The binder covered a largely helical surface of a carrier domain-containing protein, where exposed hydrophobic side chains lay among charged residues and neighbouring loops. Every structure and outcome described here came from computation, with nothing measured at the bench.

Target sequence: MSTSWGPDFEEVVRGFLPFLDEGEPLTAETDLRDAGLDSLGTVELLGKLEAQYDVRFADEALSPETFTTPGTLWAAVARLSETQAH

Starting minibinder sequence: SNPMVMYLKFALKFNLEMLVEEAGNPERVKFILDRTPKGIEEVFDKAKAAGDKEALKKQKEIAKQFIKDLEKEVGDAAPDLVDDFVKKAEALL

Folding the sequences together gives this model.
């Protein structure tokens, strides 16, 4: 399994990665900082994912480790979606 | 350099809007404000590396305006976090 996320997550995240080529795969191990995610982009990405998935990042999800790779980021979104569902 | 001036302007506008909406949540205000000085520095450093003094001047004016707006809109709700940010951001100017 190359990814556990769908195309909507990939589209949002790619928008913050200017150094990831259009044909280059976004994988669970891609280093987001090396791909061009900067500190201001991290804040904006948080906000966009919260809106898209109707979740609120809190507690452990607000750690710097969450924004290291698409794998860690998606795991946080998926967990929050499960635990914050009504 | 020109794209990074507009990038900073829109990124800080987005940060401010989030901070205003979240002003009553210290954990989230702290998350945003811990990253904002570093983000400003990253943008300034790109202009400095390019030797683009005009872009850097515009970026510094944008950051100064953000400081004023942040103090006005969020300073009463999160005074310690805003004060800490202002000290860090002013050191970049």
């Amino acid at each position: 399994m190359s990814t556990s996320w769908g195309p909507d997550f990939e589209e949002v995240v790619r928008g913050f990665l200017p150094f990831l080529d259009e044909g280059e795969p976004l994988t669970a191990e891609t280093d987001l900082r090396d791909a061009g995610l900067d500190s201001l982009g991290t804040v904006e990405l948080l906000g966009k994912l919260e809106a898209q998935y109707d979740v609120r990042f809190a507690d452990e999800a607000l750690s710097p480790e969450t924004f290291t790779t698409p794998g860690t980021l998606w795991a946080a979104v998926a967990r929050l979606s499960e635990t914050q569902a009504h | 350099s020109n794209p990074m001036v507009m990038y900073l302007k829109f990124a800080l506008k987005f940060n401010l809007e989030m901070l205003v909406e979240e002003a009553g949540n210290p954990e989230r205000v702290k998350f945003i404000l811990d990253r904002t000085p570093k983000g400003i520095e990253e943008v300034f450093d790109k202009a400095k590396a390019a030797g683009d003094k005009e872009a850097l001047k515009k970026q510094k004016e944008i950051a100064k305006q953000f400081i004023k707006d942040l103090e006005k809109e969020v300073g009463d709700a999160a005074p310690d976090l805003v004060d800490d940010f202002v000290k860090k951001a002013e050191a970049l100017l």

The binder's first two helices lay across the target's Leu40, Val43, Leu46, Leu62 and Phe67, with salt bridges to its Arg33, Glu50 and Arg56. Each design was compared with the baseline, the best sequence up to that point, which was initially the starting one. Edits always refer to the binder.

E22D with E42K was predicted to destabilize the complex. The shorter Asp22 kept the salt bridge to the target's Arg56. Glu42 had paired with the target's Arg33 and hydrogen-bonded to its Ser39, whereas Lys42 gave these up to pair with its Asp38. The reversal removed a like-charge approach to Asp38, but that may not have repaid the lost bonds.

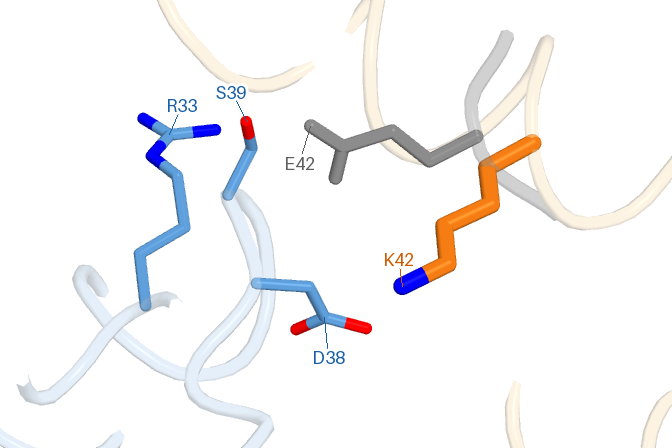
E42K near the target's Arg33, Asp38 and Ser39, with the old side chain in gray, the new one in orange and target residues in blue. These views use one predicted model apiece and draw its polar contacts as dashes; only those that persist from model to model count as bonds in the text.

The design carrying L12W and N15Y was predicted to destabilize the complex severely. Leu12 had grazed the target's Leu40, and Asn15 had rested against its Val43. The variant could not be placed reliably, perhaps because the aromatic rings were too large for this close approach.

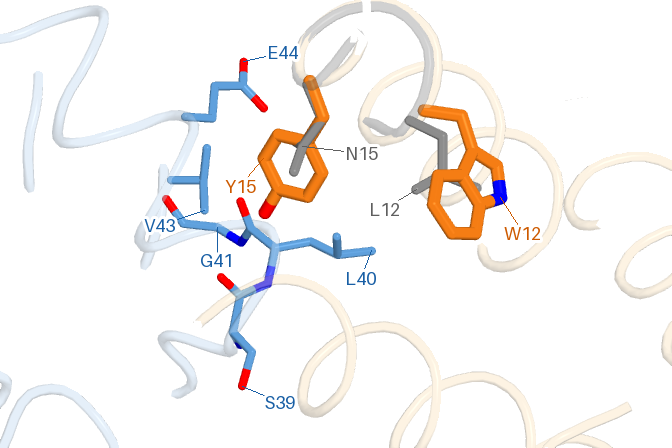
N15Y and L12W overlaid on the earlier pose, near the target's Leu40, Val43 and Glu44.

Together, Y7M and R28K were predicted to be strongly destabilizing. Tyr7 had covered the target's Leu40 and hydrogen-bonded to its Asp38 and Gly41 backbone. Arg28 had bound the target's Glu50 and Phe57 backbone. No dependable pose emerged. Methionine lacks the hydroxyl, and lysine keeps the charge without arginine's spread of hydrogen-bond donors, so either could have mattered.

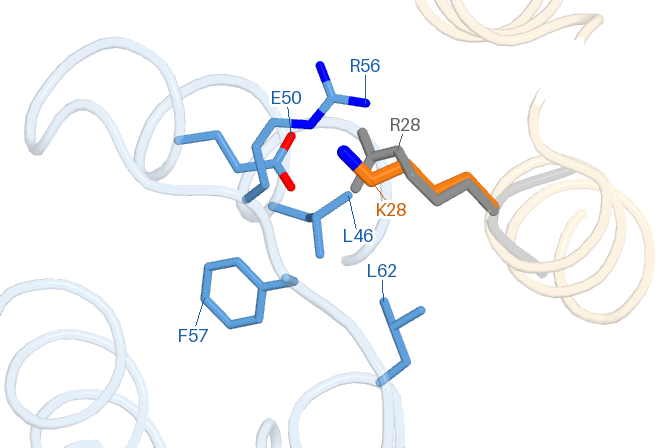
R28K overlaid on the earlier pose, near the target's Glu50, Arg56 and Phe57.

For I32D with G39Y, the prediction was a much less stable complex. The binder adopted a different pose, in which Tyr39 lay against the target's Leu40 and Val43, while Asp32 only brushed its Asp38. Ile32 had previously covered that valine. Charging a hydrophobic contact and putting a ring where glycine had left room could each have displaced the binder.

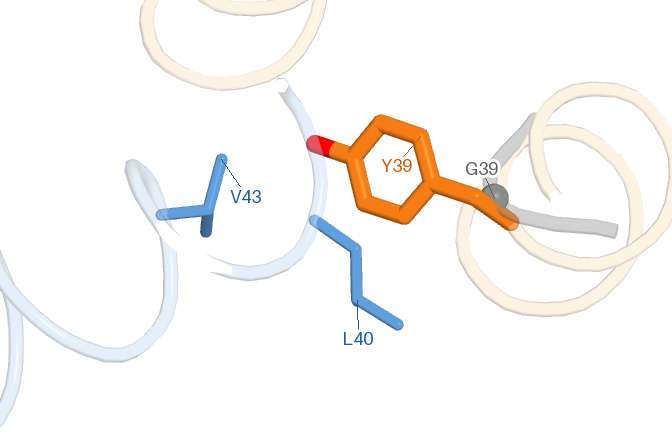
G39Y beside the target's Leu40 and Val43, with the old binder overlaid on the new pose.

L8Y and N15I were predicted to destabilize the complex greatly. Ile15 still met the target's Val43, Tyr8 pressed on the Leu40 that Leu8 had only skimmed, and Phe31 gained the target's Ser63. However, the binder's Tyr7 and Ala11 both came off Leu40, and Tyr7 lost its bond to the target's Asp38. The added bulk seemed to displace existing contacts.

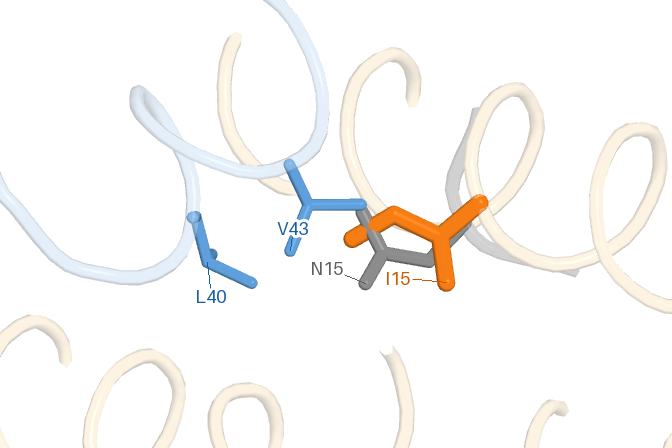
N15I beside the target's Leu40 and Val43.

Combining Y7F with E27K brought a large predicted destabilization. Phe7, lacking the hydroxyl, lost the hydrogen bonds and scarcely reached the target's Leu40. Lysine might have suited the target's acidic Asp59, yet Lys27 formed no salt bridge and lost Glu27's hold on the Asp59 backbone and Leu62. Hydrogen bonds from the binder's Arg28 and Glu42 also disappeared.

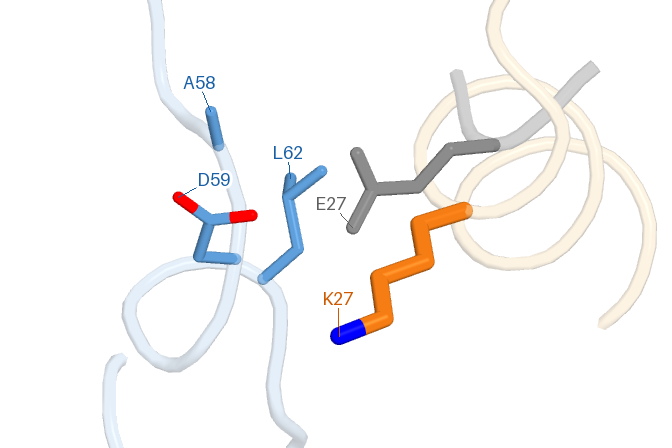
E27K near the target's Ala58, Asp59 and Leu62.

E22T plus V43M was predicted to leave the complex far less stable. Threonine could not replace Glu22's salt bridge to the target's Arg56, and methionine lengthened a binder side chain that had just reached the target's Leu40. With the pose uncertain, neither explanation could be checked.

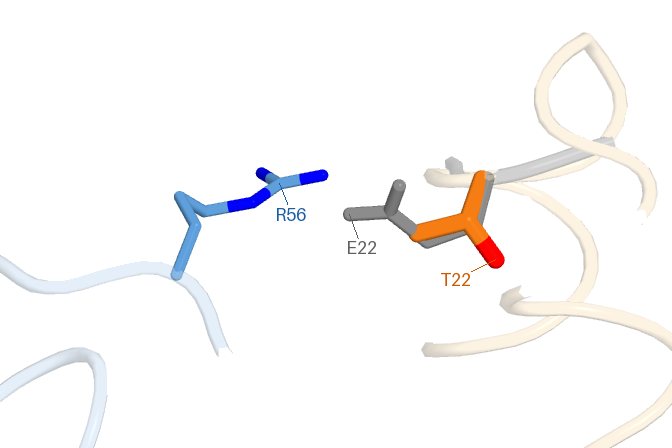
E22T overlaid on the earlier pose, near the target's Arg56.

The pair E27N and I32M was predicted to destabilize the complex sharply. Glu27 had reached the target's Asp59 backbone and Leu62, and Ile32 had sat on its Val43. The variant had no trustworthy placement. Asparagine's shorter reach or the loss of isoleucine's branched shape may have contributed, though the contacts did not explain so large an effect.

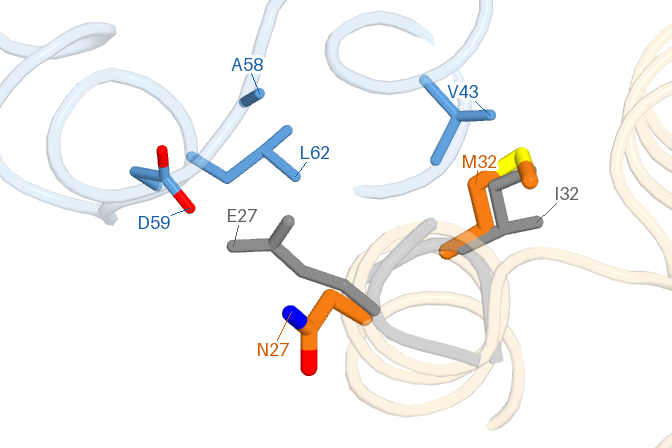
E27N and I32M near the target's Val43, Asp59 and Leu62.

With L8F and G39V, predicted stability fell steeply. Both original residues had lightly touched the target's Leu40, and Gly39 also approached its Ser39. The binder's position became unclear. As in the earlier designs at these sites, light contact may have meant little spare room.

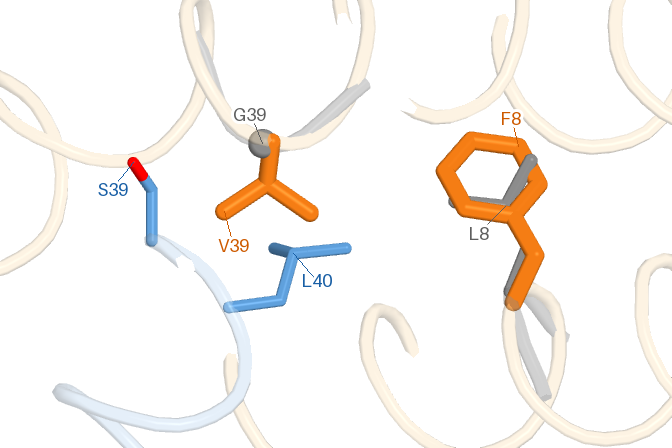
G39V and L8F overlaid on the earlier pose, near the target's Ser39 and Leu40.

Y7K alongside E22K was predicted to destabilize the complex heavily. Lys7 could in principle have paired with the target's Asp38, but it offered no ring to cover Leu40. Lys22 put a positive charge where glutamate had paired with the target's Arg56. No convincing arrangement was found.

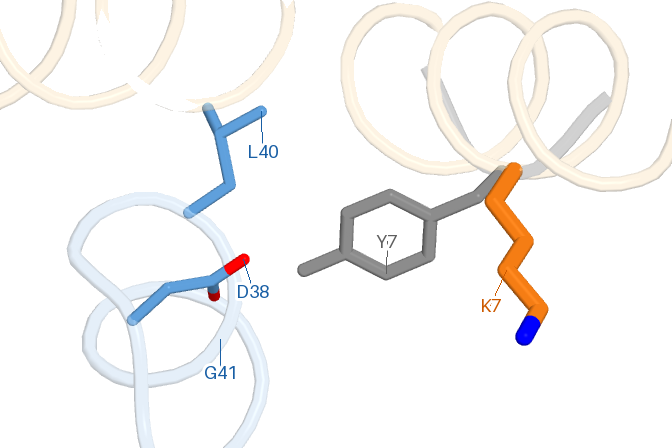
Y7K overlaid on the earlier pose, near the target's Asp38, Leu40 and Gly41.

Introducing N25Y and R28V was predicted to cost the complex much of its stability. Asn25, in a binder loop, had only skirted the target's Arg56. Valine could supply neither Arg28's salt bridge to the target's Glu50 nor its bond to the Phe57 backbone. That was the likelier cause, although the pose was unresolved.

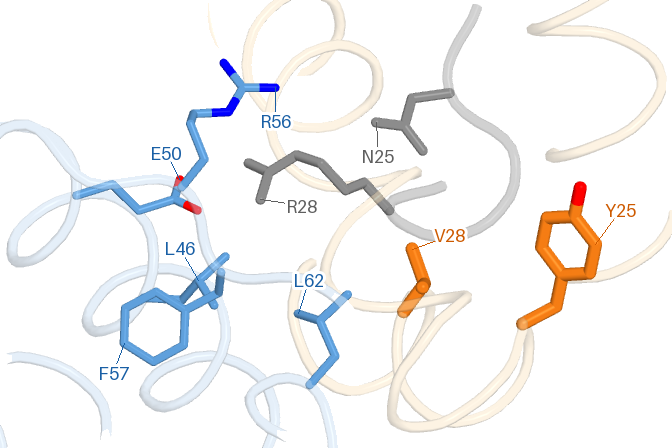
R28V and N25Y overlaid on the earlier pose, near the target's Glu50, Arg56 and Phe57.

R35Q with D76G was predicted to stabilize the complex. Gln35 lay against the target's Val43 as arginine had, and position 76, in the third helix, made no lasting target contact in either form. The binder's Met18, Arg28 and Phe31 gained contacts with the target's Leu46, Leu62 and Thr42, respectively. A shorter, neutral residue at 35 may have let the helices settle closer, but the edits were not separated. Both entered the baseline.

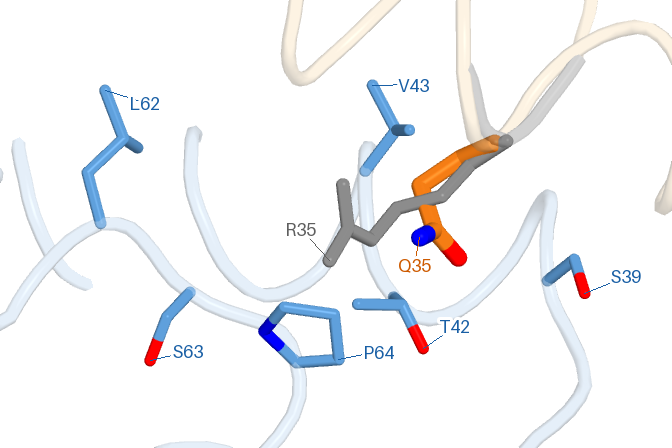
R35Q near the target's Thr42, Val43 and Leu62.

On this baseline, F31Q and G39Y were predicted to be highly destabilizing. Phe31 had nestled among the target's Thr42, Leu46, Leu62, Ser63, Pro64 and Phe67, a largely nonpolar site that glutamine would fill poorly. Tyrosine again added bulk near the target's Ser39 and Leu40. The variant found no well-defined position.

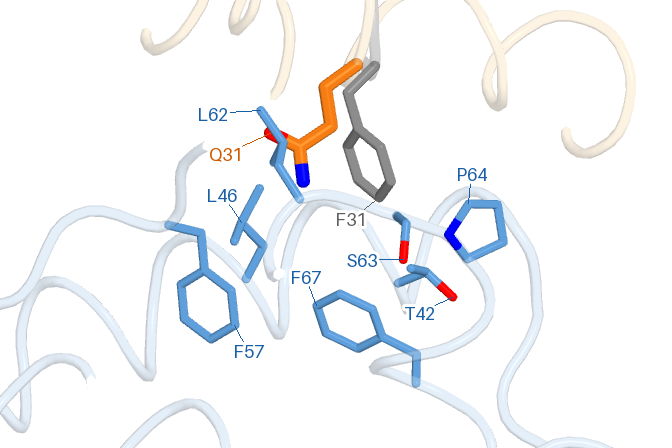
F31Q overlaid on the earlier pose, among the target's Leu46, Leu62, Pro64 and Phe67.

A much less stable complex was predicted for F31K with G39D. Lysine would bring a charge into the hydrophobic site that Phe31 had filled, and aspartate would place another beside the target's Leu40. Either could have been costly, and no reliable pose was available to distinguish them.

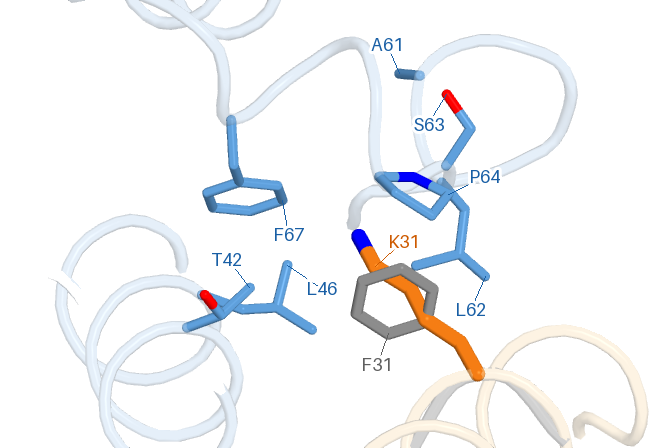
F31K overlaid on the earlier pose, among the target's Thr42, Leu46, Leu62 and Phe67.

Y7W and A11E were predicted to destabilize the complex. Trp7 still lay against the target's Asp38 and Leu40 but lacked tyrosine's hydrogen bond. Glu11 kept alanine's contact with Leu40 while bringing its charge close to the target's Glu44, a probable repulsion. The binder's Met18 gained the target's Val43, but Phe14 came away from its Gly47.

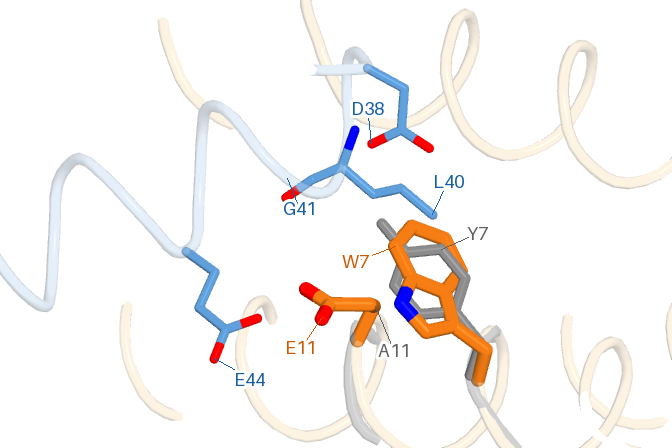
Y7W and A11E near the target's Asp38, Leu40 and Glu44.

Pairing Y7W with F31D was predicted to destabilize the complex drastically. The binder could no longer be placed with confidence. Trp7 had been compatible with a defined pose in the previous design, so suspicion fell mainly on Asp31, a short, charged replacement for the ring that had met the target's Leu46, Leu62 and Phe67.

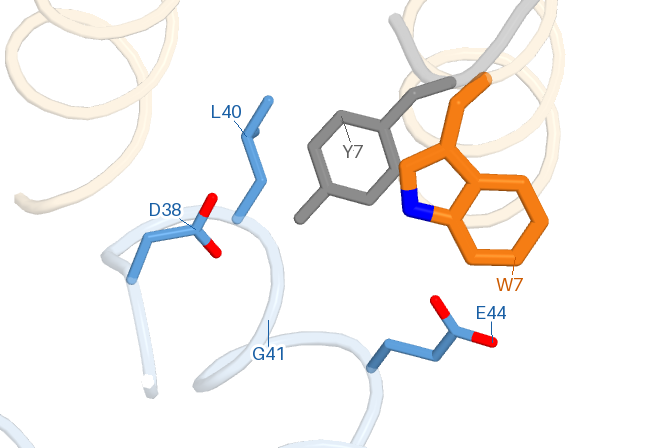
Y7W overlaid on the earlier pose, near the target's Asp38, Leu40 and Gly41.

For N15Y with E42L, the predicted loss of stability was large. Tyrosine again enlarged the residue facing the target's Val43, while leucine could not reproduce Glu42's bonds to its Arg33 and Ser39. The pose was indeterminate, leaving crowding and lost polar contacts both plausible.

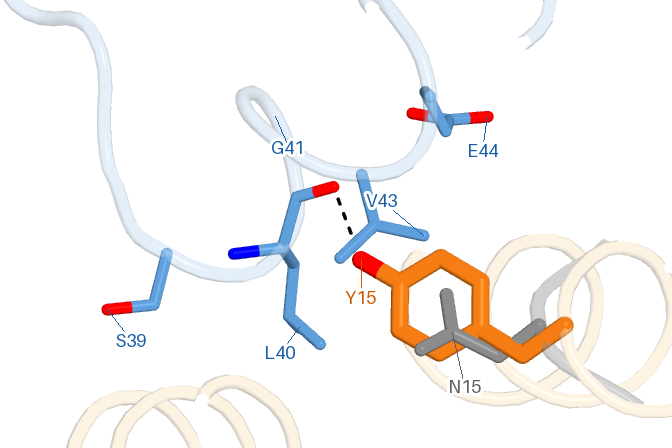
N15Y near the target's Leu40, Val43 and Glu44.

A11G together with N15S was predicted to stabilize the complex. The smaller residues only grazed the target's Leu40 and, for Ser15, its Val43. Meanwhile, the binder's Met18 reached that valine and Glu21 formed a salt bridge with the target's Arg56, although Arg28 lost the Phe57 backbone and Leu62. Trimming this face of the first helix may have improved its seating. Both edits joined the baseline.

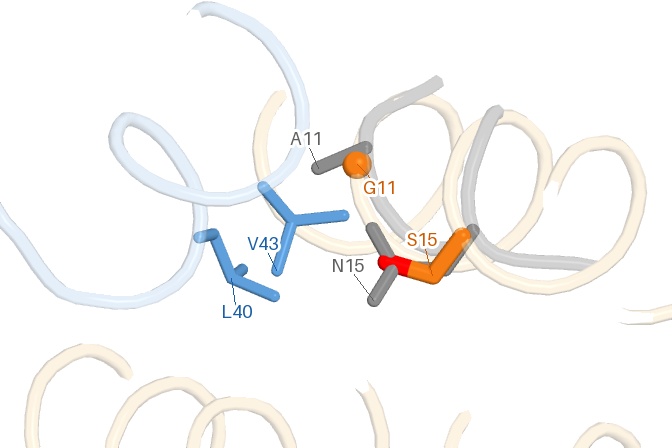
N15S and A11G beside the target's Leu40 and Val43.

S15D with G76D was predicted to destabilize the complex profoundly. Aspartate put a charge where serine had skimmed the target's hydrophobic Leu40 and Val43, and the pose became uncertain. Position 76 had made no steady target contact, which pointed to Asp15, though an indirect effect of restoring Asp76 remained possible.

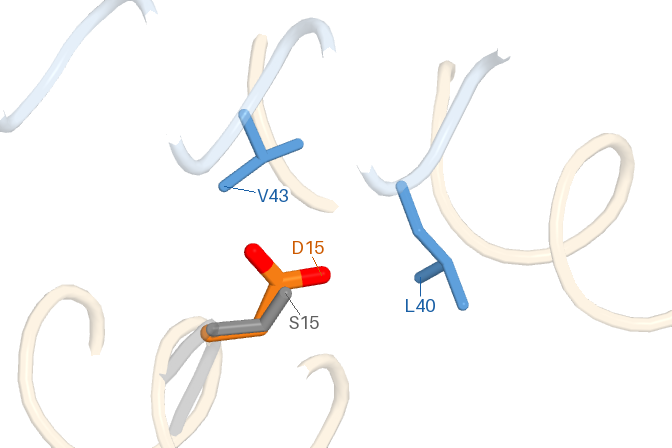
S15D overlaid on the earlier pose, beside the target's Leu40 and Val43.

The best design overall carried A11G, N15S, R35Q and D76G. It had a confidently modelled interface and was predicted to form a far more stable complex than the starting binder.

Final sequence: SNPMVMYLKFGLKFSLEMLVEEAGNPERVKFILDQTPKGIEEVFDKAKAAGDKEALKKQKEIAKQFIKDLEKEVGGAAPDLVDDFVKKAEALL

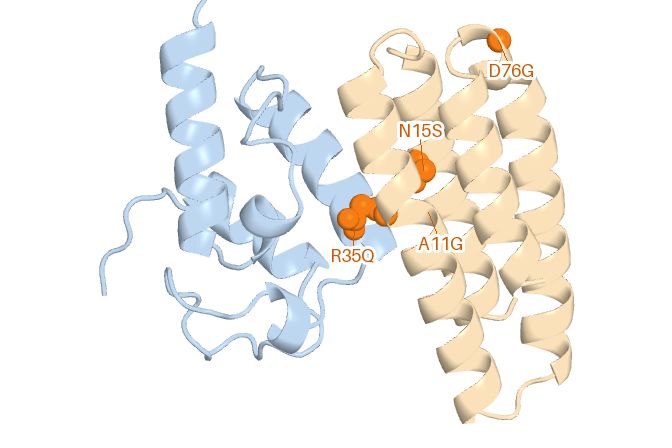
The final complex, with the target in pale blue, the binder in pale orange and side chains that differ from the start as orange spheres.

Because edits came in pairs, preferences at single positions remained inferences. The predictions favored an aromatic ring at binder position 31, against the target's Leu46, Leu62 and Phe67. Hydrophobic Phe14, Met18 and Ile32 and neutral Gln35 lined the target helix running through Val43 and Gly47. Tyrosine at 7 both covered the target's Leu40 and hydrogen-bonded to its Asp38.

Around this core, the favored binder offered glutamates at 21 and 22 for the target's Arg56, at 27 for its Asp59 backbone, and at 42 for its Arg33 and Ser39. Its Arg28 paired with the target's Glu50, and its Lys46 with the target's Asp38. The predictions also favored small, uncharged residues at binder positions 11, 15 and 39, facing the target's Leu40 and Val43. They argued against bulk or charge there, aromatic rings at 8 and 12, polar replacements at 31, and reversing the binder's acidic contacts.